# Substitutions in a minibinder against an Algoriphagus protein

A phenylalanine on a loop of the target lay where the binder's amino terminus and first two helices came together. It marked one end of a site that ran across aromatic and histidine side chains to an acidic helix. The target was a putative signal transducing protein from Algoriphagus, possibly a single domain of it, and the binder was an 86-residue minibinder.

Target sequence: MSARETYLFHHSCFDREQYLKELNLLAEHEIKFQVNDHSGPIQFKSPACGYFEAEILINETDFDRANDLLESLNTYGN

Starting binder: MNPEAVLKEMQKVAARAIKQIKAGNDLRGLRMIHGNIEGFFKLIIRRLKEAGDSAELKRVTAEVEQLLADLLALFDETDRRIKANQ

The two are predicted to dock like this:
């Protein structure tokens, strides 16, 4: 990643379906973003499955626009 | 289920969240992580309770509940801090 671009933490997702919706929306509107994947193993049932965790970072120049887009998605979902 | 492994993973999730919340700079992002992490922790707590009533499960459940309580308090404190800076 470019040393000249600053990516700011926005939020974390723990639901893969919601995460994919958010990424699709951001990509559709050409928002520059990065993802840190911290998913890990939590074995509650057989077969074993992990938990999902991703951190969404938004380029500072797109941050306000991303906020508006993500807020519209949350309002619809909530 | 390995309750101790669950606790260790939830401690890692909490530690990452605490760092991000304390560094937080935007109320809308804070609201999203607040709701997301509360929902996730409540799901894990529910699954721990459904897994049984052994002493180990009760202890781990209580520790995860305490982690959530600490996070919720931090969310409240951080919300006030960010509003004061606006």

All structures and effects described here were computed from predicted interfaces, and none was measured. Each candidate was compared with the parent sequence, meaning the best design up to that point.

## E9K + F40Y

Binder Glu9, in the first helix, touched target Pro41 and Ile42 and hydrogen-bonded to Tyr51. Binder Phe40, in the second helix, lay against target Phe14 and Tyr51. With lysine and tyrosine in their places, the candidate was expected to be a far weaker binder. No reliable complex emerged, so the charge reversal and the added hydroxyl were both possible causes.

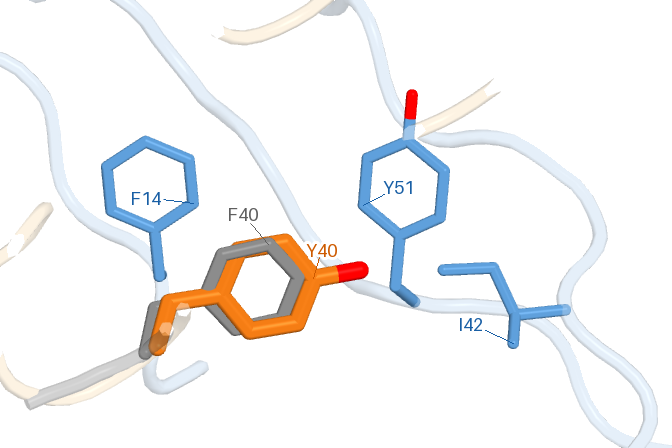
F40Y overlaid on the parent pose, with the old side chain gray, the new one orange, and target Phe14, Ile42 and Tyr51 blue. These views use one predicted model apiece and draw its polar contacts as dashes; only those that persist from model to model count as bonds in the text.

## D26F + R28Y

Aromatic rings replaced the binder's loop residue Asp26, which touched target Phe63 and hydrogen-bonded to Asn67, and its Arg28, which formed salt bridges with target Asp68 and Glu71. A weaker binder was expected. Its placement was uncertain, but two bulky rings may have fitted poorly against this largely polar helix.

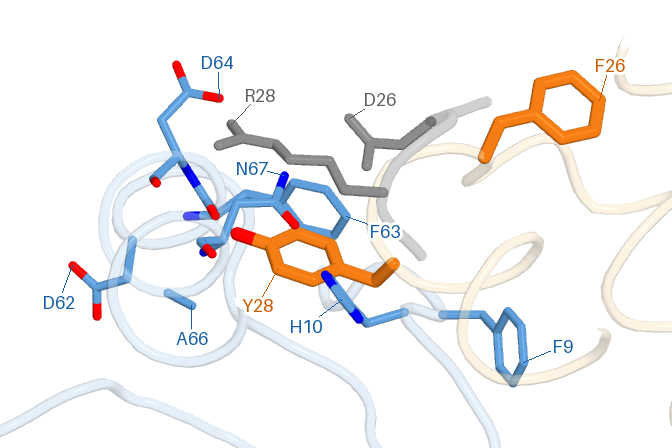
D26F + R28Y overlaid on the parent pose near target Phe63, Asp64 and Asn67.

## V6T + M10H

Binder Val6 rested on target Ile42 and Phe44, whereas binder Met10 made no consistent contact. Substituting threonine and histidine was expected to weaken binding. The new contacts could not be established. Threonine may have put a hydroxyl into a nonpolar patch, or histidine may have disturbed the binder's own packing.

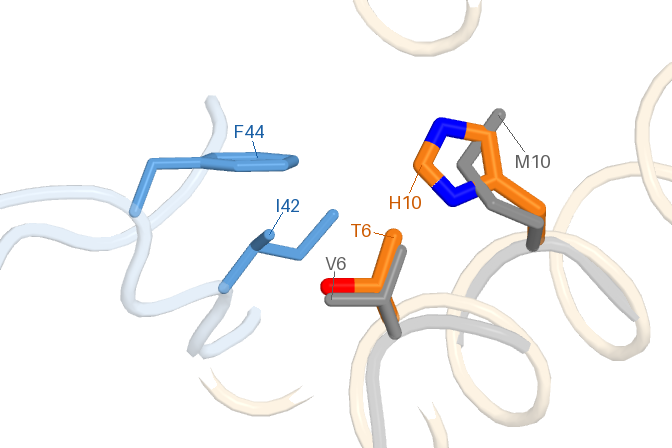
V6T + M10H overlaid on the parent pose beside target Ile42 and Phe44.

## N36D

Binder Asn36, in the second helix, hydrogen-bonded to the backbone of target Ser12. The aspartate candidate was expected to be a much weaker binder, and it had no dependable bound orientation. Aspartate matches asparagine in shape but ordinarily cannot donate a hydrogen bond, so it probably broke this link and left a charge without a partner.

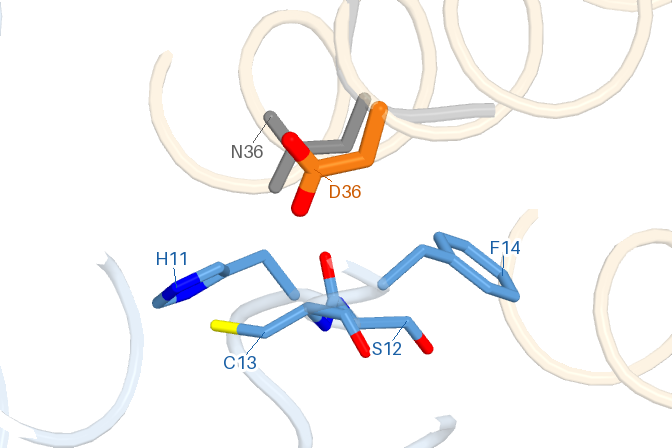
N36D overlaid on the parent pose beside target His11, Ser12, Cys13 and Phe14.

## I37L + F40M

Binder Ile37 and Phe40 both pressed against target Phe14, and the latter also reached target Tyr51. Leucine and methionine gave what was expected to be a far weaker binder. Its geometry remained unresolved. Since both replacements were nonpolar, shape or aromatic character apparently mattered at one or both positions.

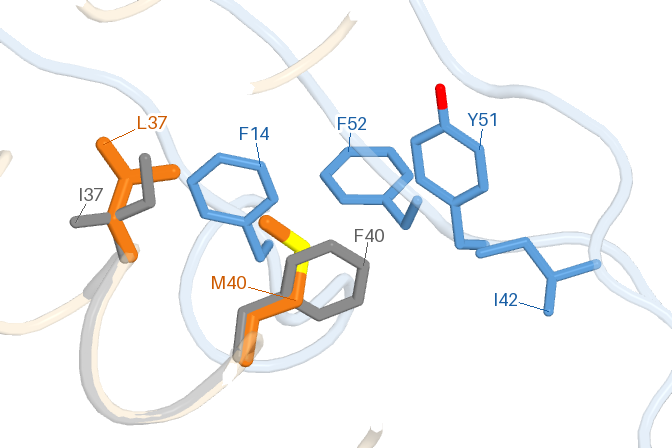
I37L + F40M overlaid on the parent pose near target Phe14, Ile42 and Tyr51.

## R47Y

Farther along the second helix, binder Arg47 lay against target Phe44. Tyrosine here was expected to make binding much weaker. No trustworthy arrangement was obtained, but arginine's flexible chain and flat, charged tip may have covered the target ring in a way that a rigid phenol could not.

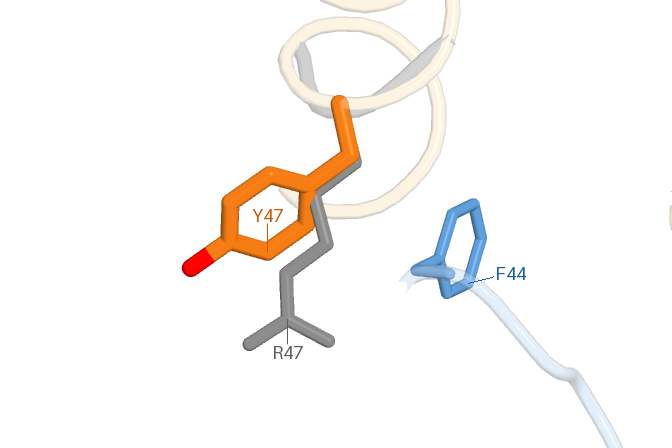
R47Y overlaid on the parent pose next to target Phe44.

## E9V + F40Y

Valine replaced binder Glu9, the hydrogen-bond partner of target Tyr51, and tyrosine replaced binder Phe40 beside target Phe14 and Tyr51. The expectation was a far weaker binder, which could not be placed reliably. Both candidates containing F40Y had fared badly, casting suspicion on its hydroxyl, although both had also lost the glutamate.

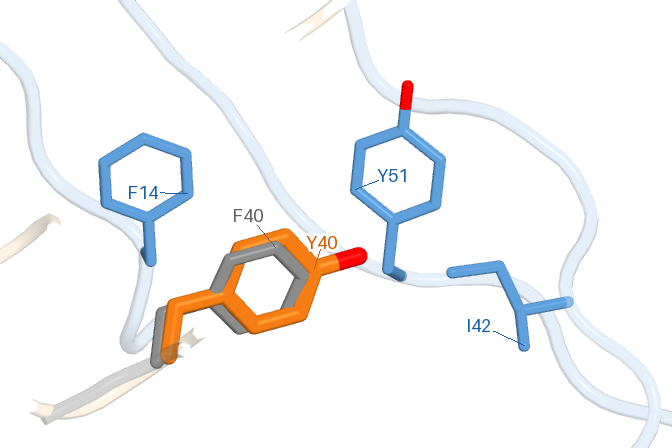
F40Y overlaid on the parent pose among target Phe14, Ile42 and Tyr51.

## G29A + M32A

In the second helix, binder Gly29 only grazed target His10, His11 and Asn67, while binder Met32 leaned on target His11 and Leu70. With alanine at both positions, the candidate was expected to be a weaker binder. Its contacts were uncertain. Losing methionine's long nonpolar reach was a plausible cause, though that substitution was not tested alone.

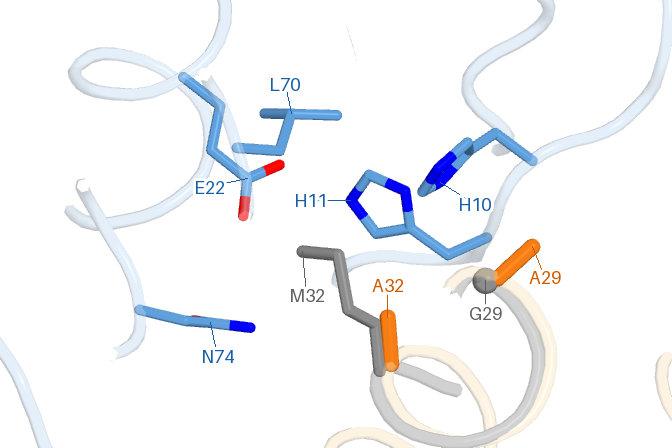
G29A + M32A overlaid on the parent pose near target His10, His11 and Leu70.

## E9Y

Binder Glu9, which met target Pro41, Ile42 and Tyr51, was changed alone to tyrosine. Binding was expected to be weaker. The model gave no dependable new contacts, but the ring may have crowded the target loop or forfeited the hydrogen bond to Tyr51.

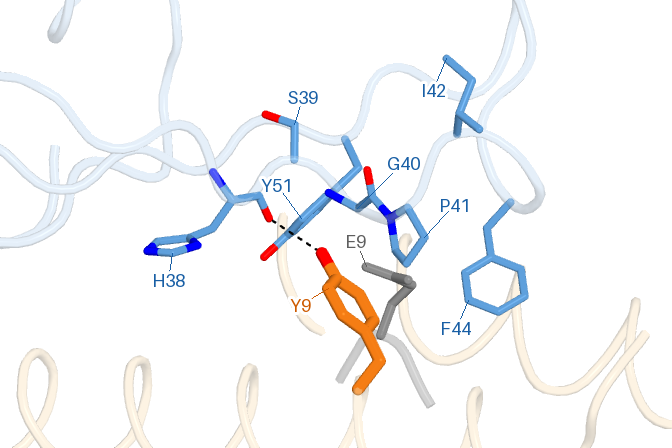
E9Y beside target Pro41, Ile42, Phe44 and Tyr51.

## Q20H + G29A

Binder Gln20, in the first helix, touched target Phe9 and hydrogen-bonded to Glu55, while binder Gly29 scarcely reached the target. With histidine and alanine, the candidate was expected to be a far stronger binder, and it replaced the starting design as the parent sequence.

Binder His20 kept the hydrogen bond and rested against both Phe9 and Glu55 of the target. The methyl group of binder Ala29 met target His10 and Phe63. Alanine may have filled a small gap and steadied the helix, while histidine may have fitted its partners more closely. Their contributions could not be separated.

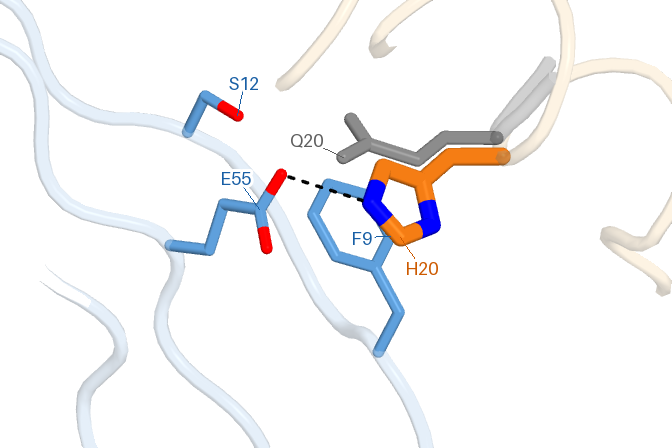
Q20H with target Phe9, Ser12 and Glu55.

## A29Q

Binder Ala29, now against target His10 and Phe63, was exchanged for glutamine. This candidate was expected to be a much weaker binder than the new parent sequence. No convincing complex was predicted, and the likeliest explanation was that the space could not hold a long polar side chain.

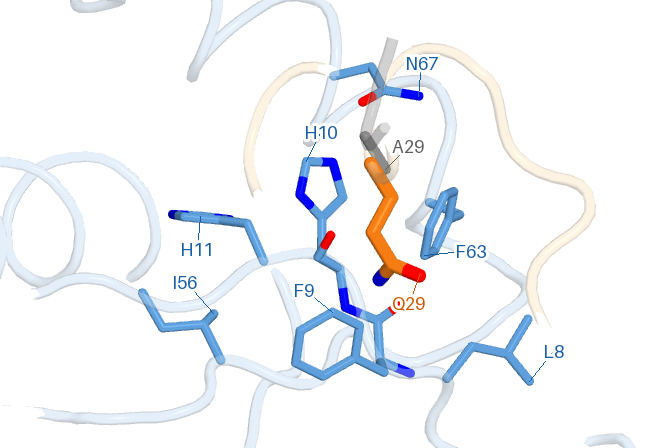
A29Q overlaid on the parent pose near target His10, Phe63 and Asn67.

## I33H

In the parent sequence, binder Ile33 sat in the second helix against target Phe9 and His11. Histidine was expected to make a stronger binder, and the substitution was carried forward. Binder His33 retained those contacts and also reached target Ser12. A side chain without isoleucine's branch near the backbone may have settled more easily against this strand.

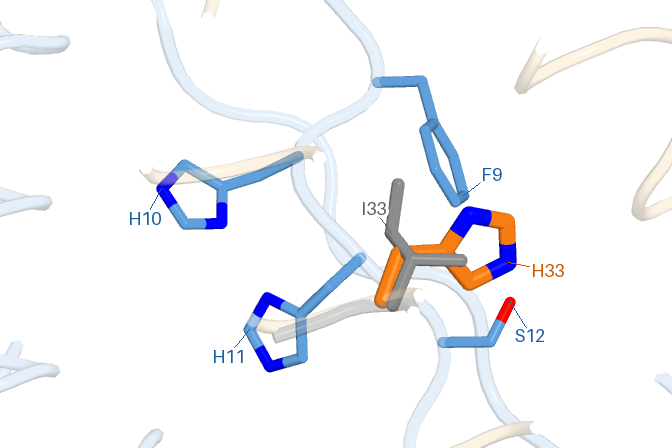
I33H beside target Phe9, His10, His11 and Ser12.

## R28L

Binder Arg28 lay along target Asn67 and Glu71 and formed salt bridges with Asp68 and Glu71. Leucine left the expected binding about the same, so arginine stayed. Binder Leu28 still touched target Asn67 and Glu71, suggesting that the salt bridges added little net benefit, as is common at protein surfaces.

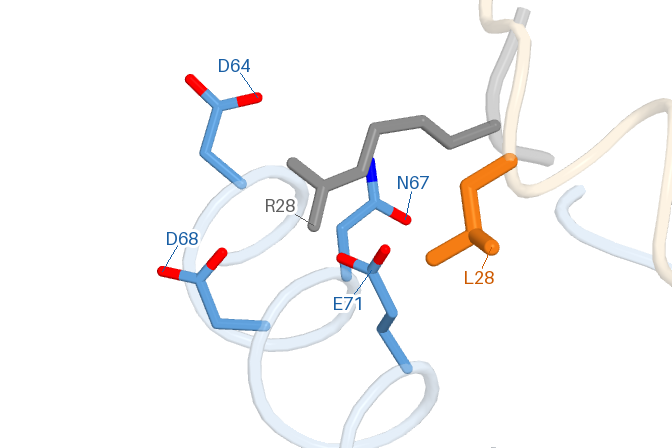
R28L with target Asp64, Asn67, Asp68 and Glu71.

## I37V

Binder Ile37, in contact with target Phe14, was shortened to valine. The candidate was expected to be neither a stronger nor a weaker binder, and it was not adopted. Valine still met the target ring, so the extra carbon seemed dispensable.

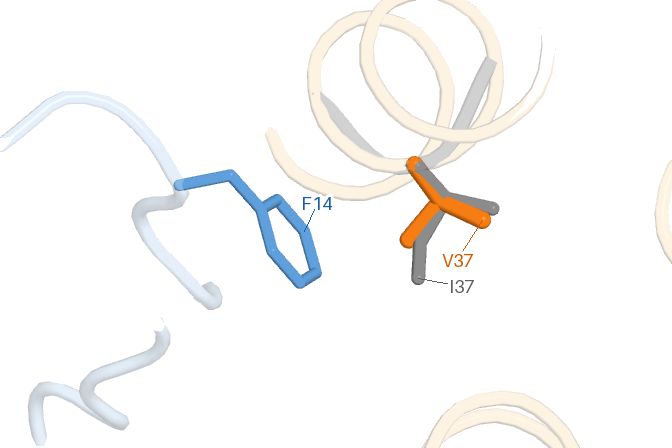
I37V next to target Phe14.

## H33F

Phenylalanine replaced binder His33, which lay against target Phe9, His11 and Ser12. Expected binding was essentially unchanged, and the parent sequence stood. The new ring touched the same residues, implying that histidine's nitrogens were not essential.

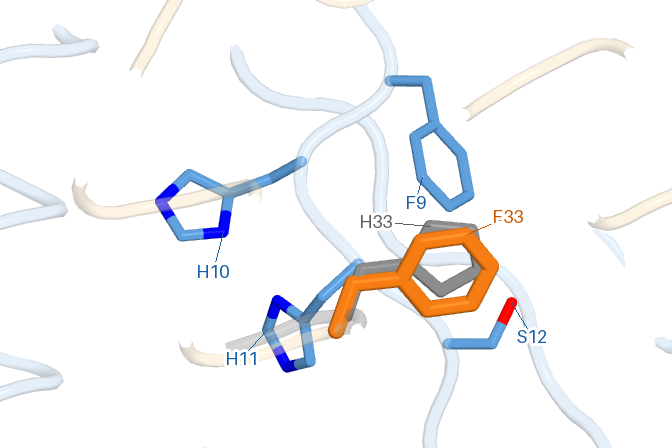
H33F beside target Phe9, His10, His11 and Ser12.

## H33N

Binder His33, on the same stretch of target strand, was changed to asparagine. This candidate was expected to bind about as well as the parent sequence, which was retained. Binder Asn33 touched target Phe9 and His11 and hydrogen-bonded to the Ser12 backbone, perhaps compensating for the lost ring.

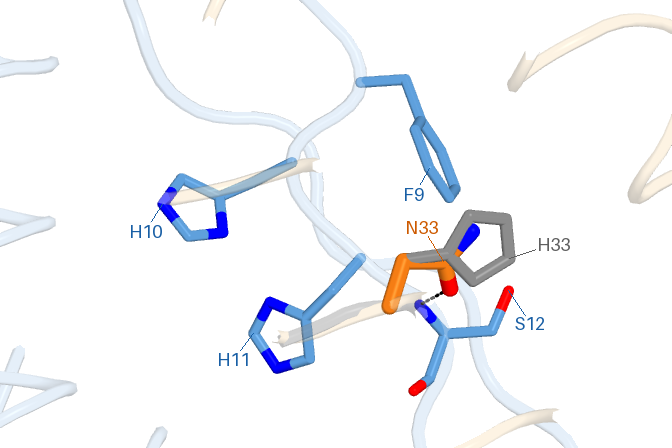
H33N beside target Phe9, His10, His11 and Ser12.

## Q20H + G29A + I33H

The best design overall carried these three substitutions. It was expected to be a far stronger binder than the starting design, and its interface was predicted with confidence.

Final binder: MNPEAVLKEMQKVAARAIKHIKAGNDLRALRMHHGNIEGFFKLIIRRLKEAGDSAELKRVTAEVEQLLADLLALFDETDRRIKANQ

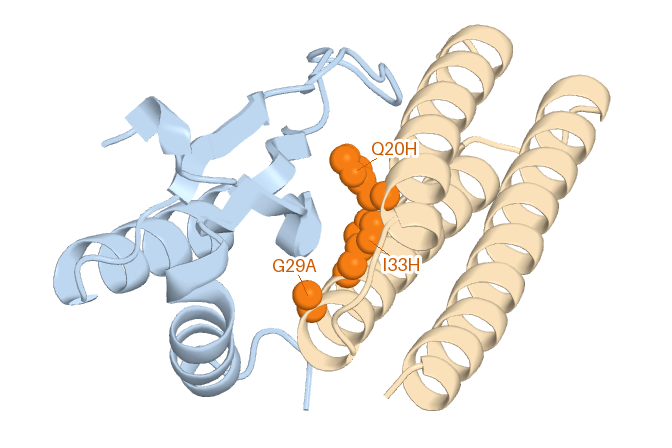
The whole final complex, with the target pale blue, the binder pale orange, and the Q20H + G29A + I33H side chains as orange spheres.

## What the predictions favored

Along the target's strands, the predictions favored binder His20 against target Phe9 and Glu55, together with a small alanine at binder position 29 against target His10 and Phe63. Binder position 33 did better with histidine than isoleucine, and phenylalanine or asparagine served about as well as histidine. Binder Asn36 supplied a neutral amide to the backbone of target Ser12.

At the target's loops, the favored binder kept Phe40 and either isoleucine or valine at position 37 against target Phe14. It also kept Glu9 against target Tyr51, and Val6 and Arg47 around target Phe44. At the acidic helix, binder Asp26 and Met32 remained, while position 28 accepted arginine or leucine. The evidence for binder Val6, Asp26, Met32 and Phe40 came only from paired substitutions.

The clearest things to avoid in the binder were glutamine at position 29, aspartate at 36 and tyrosine at 47, followed by tyrosine at 9. Overall, the predictions favored a close fit around the target's rings and well-matched hydrogen bonds, with little apparent need for salt bridges to its acidic helix.